# Reading the interface of a minibinder for a polysaccharide deacetylase

The starting design is a helical minibinder of 84 residues, set against a divergent polysaccharide deacetylase from Bradyrhizobium sp.

Target sequence: MTLAFTPYGSDPTKLAERARAQRHEILLQIPMEPFDYPDNDPGPQTLLTTLAPEQNLDRLYWHFSRIQGYAGIANFMGARFVVTDAAMQPIVREAAKRGLGYFDDGSAPRSVAPSLTAAQTVPFAKADVSIDAVPTVAEIDRALAKLEAQAKERGVAVGVASALPISIERISVWTRALESHGIILVPLTTAMLKSKSG

Starting design: MSAREEIIKNLLANFPGNKELAKEILEKMSVESAIKFYRQLQTIAHNGEDEEAIRERAERILRKNPELKGFSAEQLMKLVAALR

Predicted starting complex, target first:
């Protein structure tokens, strides 16, 4: 399972080190401007469409410095930012320069990340299903079934979830049944390599 | 149990303390607003900002959620602290 970390908190490096010791892949979540910014504020150093590219790169470098050992980056919020080509271009270019993958959480249907990552040969994956948008047993199980159906239809599918206790519980139960359903779990970087070829 | 009650229960499971205050607040909100509110608090808790910045964000949340009339920024700050 791949874990995503924001760069904040008193000791984000220690959390990332524990996840790596347990053999989890790590993503760095990058706070990006939502449509309702600043009413909904992702945090300090958020990437903003109103900043010049070099200002956003300075903020991105701050995020990169907060933890080590991530295989890629992901948006955190960012519905306005990820649909803005001029704002996203230098971010994807920097990921390419550093050999990082990009994960799109699927929350913005018109995200330019798929096209920009393809143009820059950045390993890319996008969430096909938000597993716990509604955090009930019934809705989570329905989302997991949808994820399975998409995996069977398309050969691979990606889900995204938060760390809610109910989400962890339902995913854990679901994972134990996957092999009997003809599905295997793979690291997100494996999914990023497959989407790169297609 | 209704879907609304289940959602609130599942959000409350992430509060190690101040569950009664969190419950009172979440029960004033629509399901959609409650989920958004919880995620906003979680975001603030993980940002590592100082108390003054947290208060400003709490005041903004209260202004944008009139159904929370009667609650204070200090109460929201207690919930943020609980999520840290």
């Amino acid at each position: 399972m791949t874990l995503a970390f924001t760069p904040y908190g008193s000791d984000p490096t220690k959390l990332a080190e524990r996840a790596r010791a347990q053999r989890h892949e790590i993503l760095l979540q990058i706070p990006m401007e939502p449509f309702d910014y600043p009413d909904n504020d992702p945090g300090p150093q958020t990437l903003l469409t109103t900043l010049a590219p070099e200002q956003n790169l300075d903020r991105l470098y701050w995020h990169f410095s907060r933890i080590q050992g991530y295989a890629g980056i992901a948006n955190f919020m960012g519905a306005r930012f990820v649909v803005t080509d001029a704002a996203m271009q230098p971010i994807v270019r920097e990921a390419a320069k550093r050999g990082l993958g990009y994960f799109d959480d699927g929350s913005a249907p018109r995200s330019v990340a798929p096209s920009l990552t393809a143009a820059q040969t950045v390993p890319f994956a996008k969430a096909d299903v938000s597993i716990d948008a509604v955090p009930t047993v019934a809705e989570i199980d329905r989302a997991l079934a949808k994820l399975e159906a998409q995996a069977k239809e398309r050969g691979v599918a990606v889900g995204v979830a938060s760390a809610l206790p109910i989400s962890i519980e339902r995913i854990s139960v679901w994972t134990r049944a996957l092999e009997s359903h003809g599905i295997i779990l793979v690291p997100l970087t494996t999914a990023m390599l497959k989407s790169k070829s297609g | 149990m209704s879907a609304r009650e289940e959602i609130i229960k599942n959000l409350l499971a992430n509060f190690p303390g101040n569950k009664e205050l969190a419950k009172e607040i979440l029960e004033k909100m629509s399901v959609e607003s409650a989920i958004k509110f919880y995620r906003q608090l979680q975001t603030i808790a993980h940002n590592g900002e100082d108390e003054e910045a947290i208060r400003e964000r709490a005041e903004r949340i209260l202004r944008k959620n009139p159904e929370l009339k009667g609650f204070s920024a200090e109460q929201l700050m207690k919930l943020v602290a609980a999520l840290r």

The binder lies mostly across target loops. Its helix 1 follows the target's V134 to V137 and reaches P165 and I166. Helix 3 crosses the middle of the site, with the binder's T43 against the target's P42, F76 and M77. From helix 4, R57, R60 and K64 form salt bridges with the target's D39 and D41.

All structures and binding outcomes here come from computation, and none has been measured. Each trial alters the working design, meaning the best so far.

## Trial 1: I7E and N47D

I7E with N47D is predicted to be severely damaging. No reliable pose emerges, so only the old contacts can guide us. The binder's I7 lies against the target's V134, P135 and T136, and N47 hydrogen-bonds to the backbone of target P42. Either new carboxylate could be costly to bury.

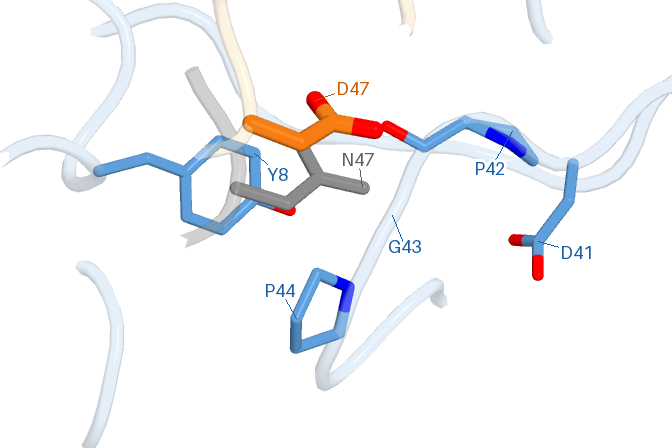
N47D near the target's Y8 and D41 to P44, with the old side chain gray, the new one orange and target residues blue. Throughout, dashed lines are the polar contacts of just the one model drawn; the text follows the consensus of the predictions, so the two can differ.

## Trial 2: R39I and Q40E

R39I and Q40E are predicted to destabilize the complex greatly, and the binder's placement becomes uncertain. The original side chains hydrogen-bond to the target backbone, R39 at D132 and Q40 at D39. Isoleucine has no side-chain donor, and glutamate brings negative charge to an acidic loop.

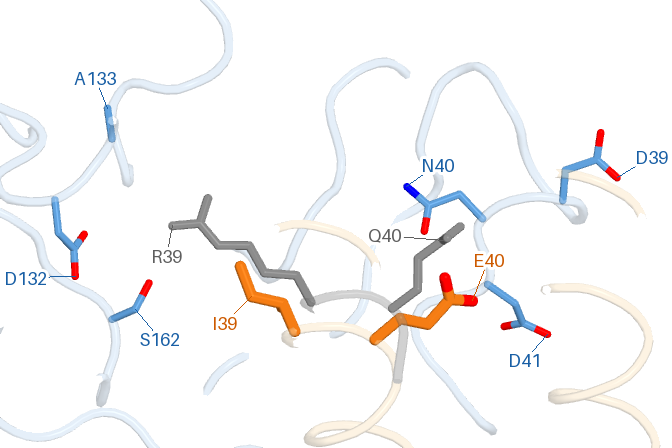
Q40E and R39I with the target's D39 to D41, D132, A133 and S162.

## Trial 3: E6D, Y38K and R57N

With E6D, Y38K and R57N, computed binding goes down. The shorter D6 loses the backbone hydrogen bond to target V137, and K38 only grazes target L164. N57 still touches target D41, but without the salt bridge or backbone bond. The binder's R39 also loses its hydrogen bond, and small gains elsewhere apparently cannot compensate.

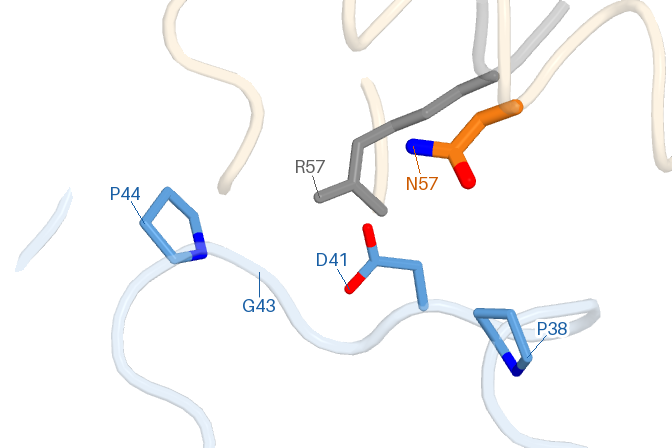
R57N beside the target's P38, D41, G43 and P44.

## Trial 4: I7T and Y38D

I7T and Y38D are predicted to be tolerated. T7 retains only P135 among its target partners, D38 hardly reaches target L164, and the binder's R39 and N47 lose their bonds to the target backbone. The contacts do not explain why this costs so little. The working design stays unchanged.

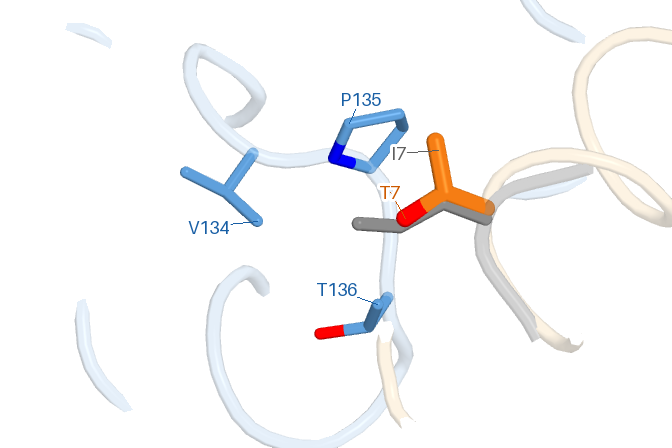
I7T against the target's V134, P135 and T136.

## Trial 5: Q40H and T43Q

The pair Q40H and T43Q is predicted to be deleterious. H40 gives up the backbone bond to target D39. Q43 gains one to target P42 but leaves target M77, so a long polar side chain may suit this hydrophobic spot less well than compact threonine. Elsewhere, the binder's K36 loses its salt bridge while R39 gains one.

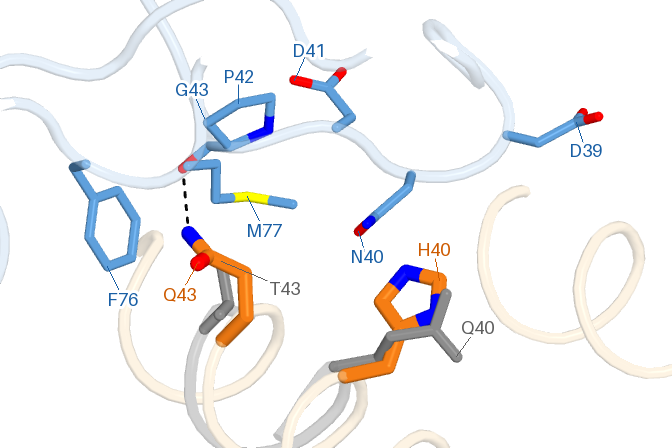
T43Q and Q40H among the target's D39 to G43, F76 and M77.

## Trial 6: N14Q and H46N

N14Q together with H46N is predicted to be neutral. The longer Q14 adds target L164 to its contact with P165, while binder position 46 only brushes the target's Y8 and G9 with either side chain. Extra contact need not improve the prediction, and neither change is kept.

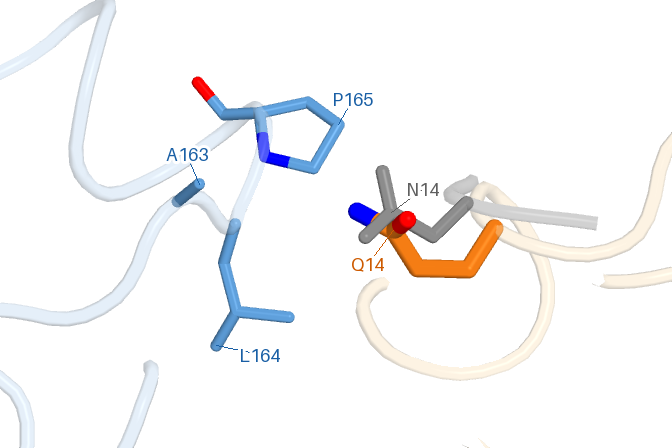
N14Q next to the target's A163, L164 and P165.

## Trial 7: N10K, Q40N and R57Y

Computed binding for N10K, Q40N and R57Y goes down steeply, with no dependable pose. The replaced residues all hydrogen-bond to the target backbone: N10 at P135, Q40 at D39 and R57 at D41. Such bonds depend on reach and direction, which these changes alter. Tyrosine also removes a positive charge.

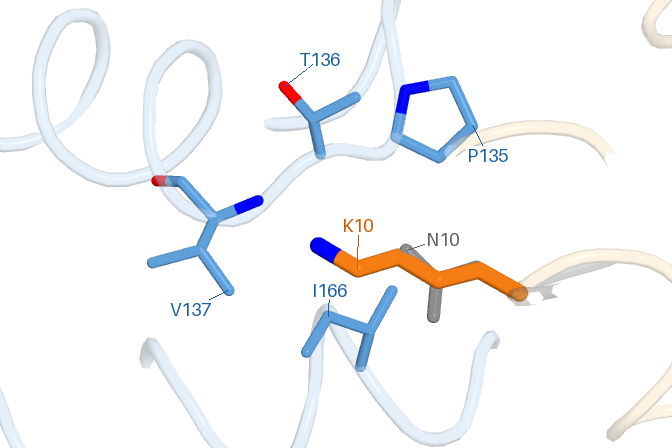
N10K, with the variant laid onto the earlier design's pose, by the target's P135 to V137 and I166.

## Trial 8: I7V, L11Q and Q40N

I7V, L11Q and Q40N are predicted to be highly deleterious, and the model finds no convincing placement. The first two reduce the hydrophobic surface that helix 1 offers near the target's P135. Asparagine at binder position 40 may be too short to reach the backbone of target D39.

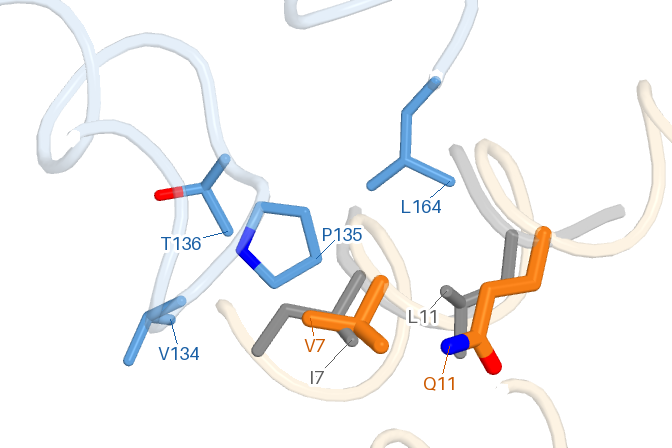
I7V and L11Q near the target's V134 to T136 and L164.

## Trial 9: N14T and K36Y

N14T and K36Y are predicted to stabilize the complex. T14 keeps the contact with target P165. Y36 exchanges lysine's salt bridge to target D36 for a hydrogen bond and also rests on target N40. A ring that adds packing while retaining a polar link could explain the gain, though neither change is tested alone. The binder's N47 loses its backbone bond to target P42. Both changes enter the working design.

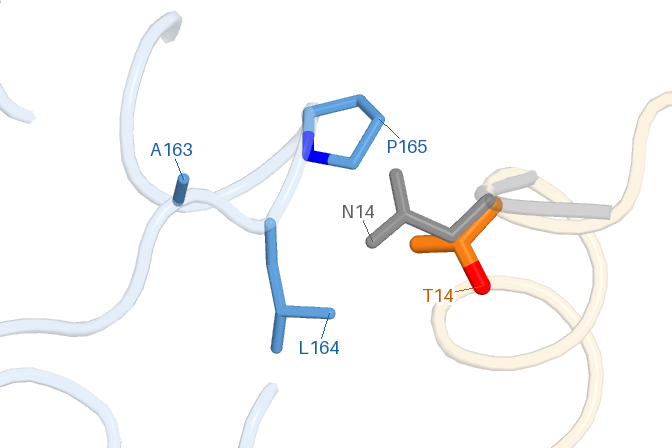
N14T alongside the target's A163, L164 and P165.

## Trial 10: A3M, N47V and E51D

A3M, N47V and E51D are predicted to be neutral as a set. M3 makes only glancing contact with the target, and binder position 51 has no lasting contact. V47 covers the target's Y8, G43 and P44 as asparagine does, suggesting that an amide is unnecessary here. The set is not adopted.

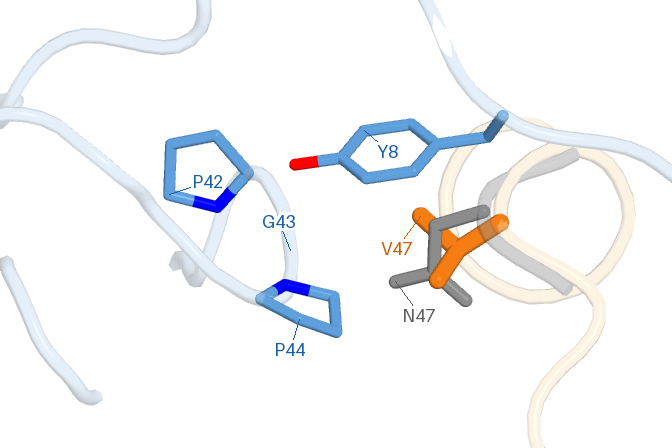
N47V facing the target's Y8, P42, G43 and P44.

## Trial 11: N10Q, R39S and T43I

Combining N10Q, R39S and T43I is predicted to destabilize the complex severely, leaving no trustworthy pose. Q10 may overshoot the backbone of target P135, S39 is probably too short for target D132, and I43 may crowd target P42, F76 and M77. Their effects cannot be separated.

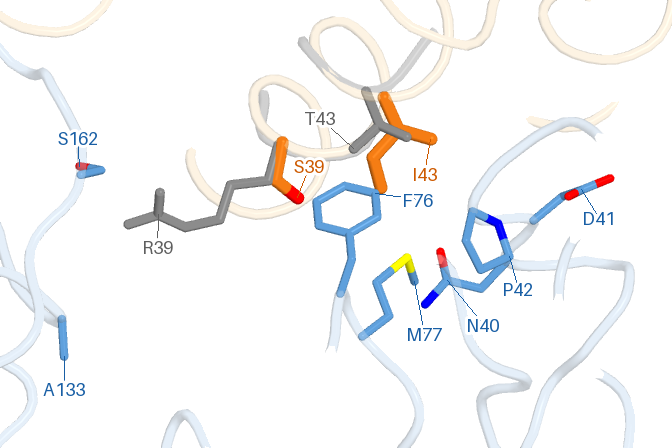
T43I and R39S with the target's N40 to P42, F76, M77, A133 and S162.

## Trial 12: R57K and E74D

R57K and E74D are predicted to be tolerated. K57 preserves the packing and salt bridge with target D41 but drops the backbone bond, which suggests that charge matters more here. Binder position 74 stays off the interface. The working design keeps arginine and glutamate.

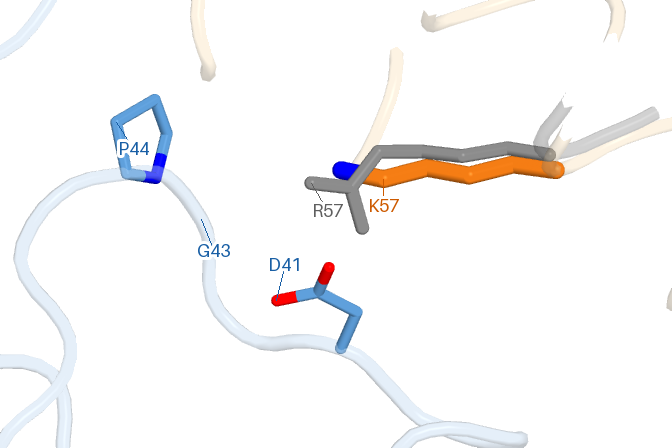
R57K by the target's D41, G43 and P44.

## Trial 13: I7V, Q40L and K64M

I7V, Q40L and K64M are predicted to be damaging. V7 holds only target P135, much like the tolerated threonine. L40 rests on target N40 without a hydrogen bond, and M64 touches target D39 without a salt bridge. Losing these polar links to the acidic loop is the likelier cause.

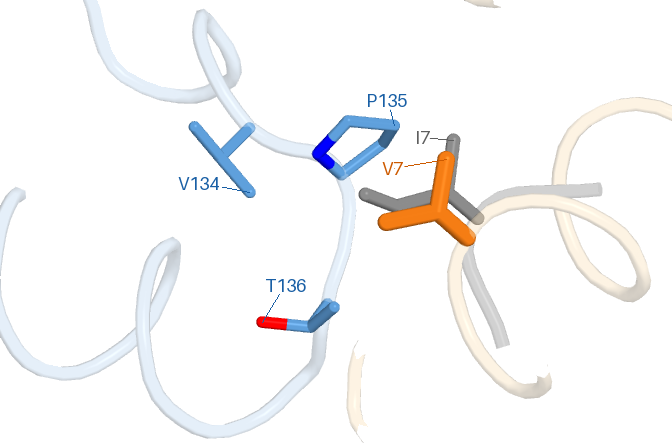
I7V opposite the target's V134, P135 and T136.

## Trial 14: E6S, Y36F and R60L

For E6S, Y36F and R60L, computed binding goes down sharply. S6 no longer bonds to the backbone of target V137. F36 stays on target N40 but lacks the hydroxyl that bonds to target D36. L60 forfeits a salt bridge with target D39, and the binder's Q40 loses its bond to that residue too. The damage may be cumulative.

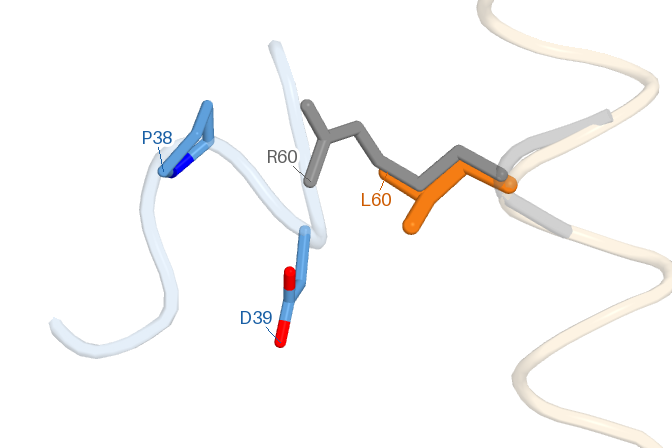
R60L next to the target's P38 and D39.

## Trial 15: A3M, L11F and N47V

A3M, L11F and N47V are predicted to be advantageous. F11 spans the target's P135 and L164, where leucine packs only against L164. M3 now settles on target V134 and E139, while the binder's I7 leaves V134. V47 maintains the contacts with target Y8, G43 and P44.

Because A3M and N47V bring no predicted gain in trial 10, the broader ring of F11 is a plausible contributor, perhaps in cooperation with them. All three are carried forward.

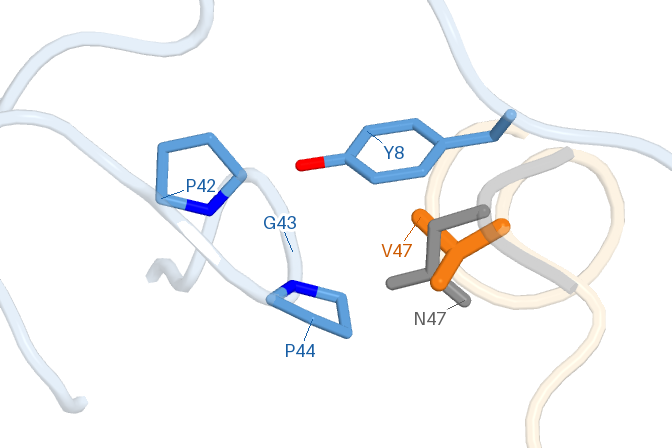
N47V against the target's Y8, P42, G43 and P44.

## Trial 16: R39W, V47M and R60L

The combination of R39W, V47M and R60L is predicted to be neutral. W39 trades the backbone bond to target D132 for packing on target S162 and L164. M47 leaves target Y8, and L60 loses the salt bridge to target D39. The new aromatic contact may offset these losses, or the lost contacts may matter little. None of the changes is retained.

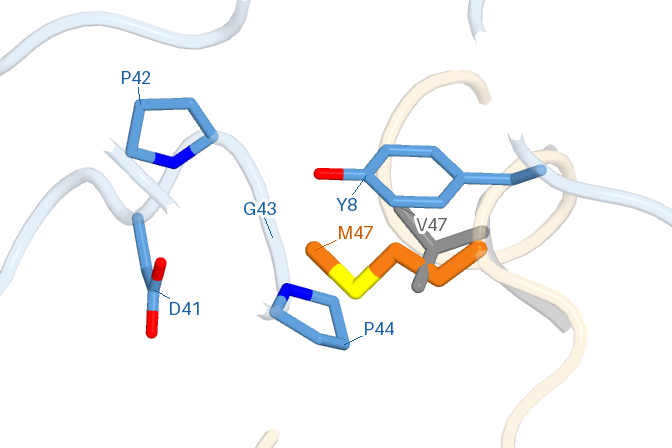
V47M near the target's Y8 and D41 to P44.

## Trial 17: N18G, E32K and H46Q

With N18G, E32K and H46Q, computed binding holds level. Binder positions 18 and 32 have no persistent target contact. H46 hydrogen-bonds to target T6 in the working design, and glutamine reproduces that interaction. The working design stands.

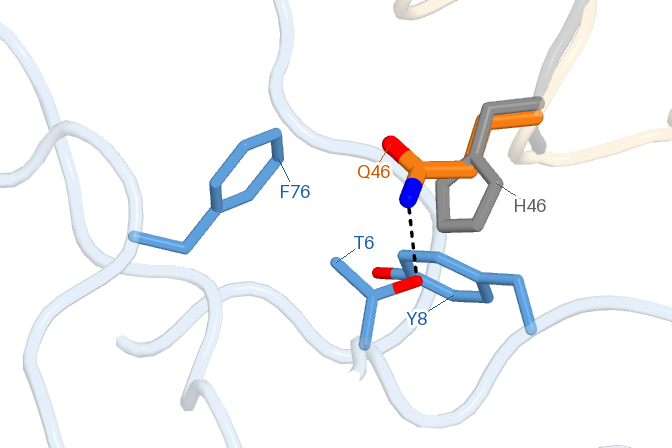
H46Q with the target's T6, Y8 and F76.

## Trial 18: N10Y and T14L

N10Y and T14L are predicted to be strongly deleterious. Y10 still touches target I166 but loses the backbone bond to target P135, whereas L14 keeps the contact with target P165. This points toward position 10, although the binder's R60 also exchanges its salt bridge for a backbone bond, and M3 leaves target E139.

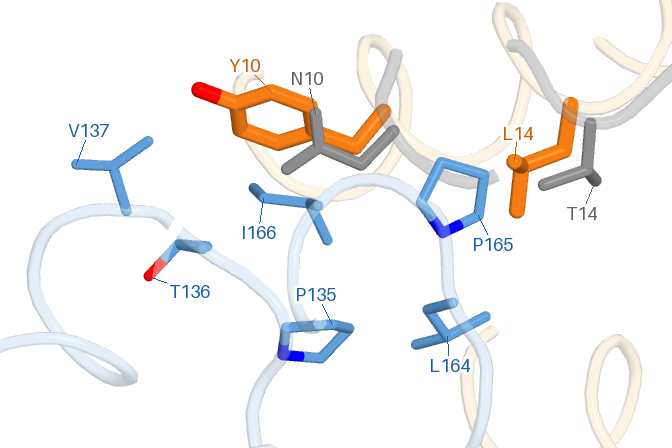
N10Y and T14L beside the target's P135 to V137 and L164 to I166.

## The resulting design

The best design overall comes from trial 15 and carries A3M, L11F, N14T, K36Y and N47V. Its predicted binding is far better than that of the start, and its interface is modelled with confidence.

Final sequence: MSMREEIIKNFLATFPGNKELAKEILEKMSVESAIYFYRQLQTIAHVGEDEEAIRERAERILRKNPELKGFSAEQLMKLVAALR

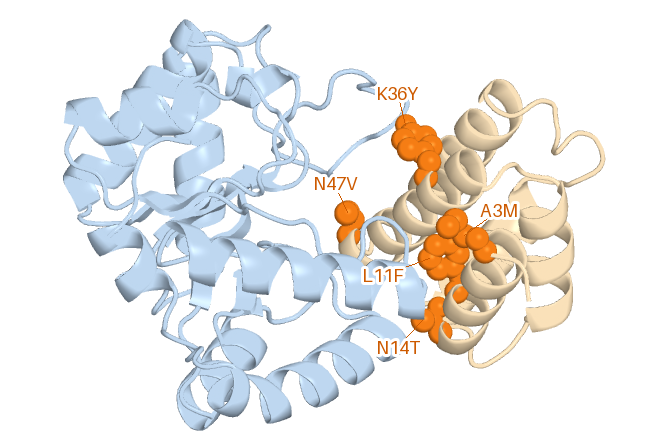
The whole final complex, with the target pale blue, the binder pale orange and side chains that differ from the start as orange spheres.

## What this target wants from a binder

The predictions favor side chains sized to hydrogen-bond with the target's exposed backbone: the binder's E6 to V137, N10 to P135 and Q40 to D39. Every replacement at these positions accompanies weaker predicted binding, though always alongside other changes.

Around those bonds, they favor hydrophobic cover, with the binder's F11 over target P135 and L164, M3 on V134, and a compact T43 against P42, F76 and M77. At the target's acidic loop they favor tyrosine at binder position 36, arginine or lysine at 57, and lysine at 64.

Binder positions 7, 14, 38, 39, 46, 47 and 60 each accept some substitution without predicted loss. The changes to avoid, on these predictions, are new negative charge facing the acidic loop, resizing the backbone-bonding residues at 6, 10 and 40, and removing several polar links at once.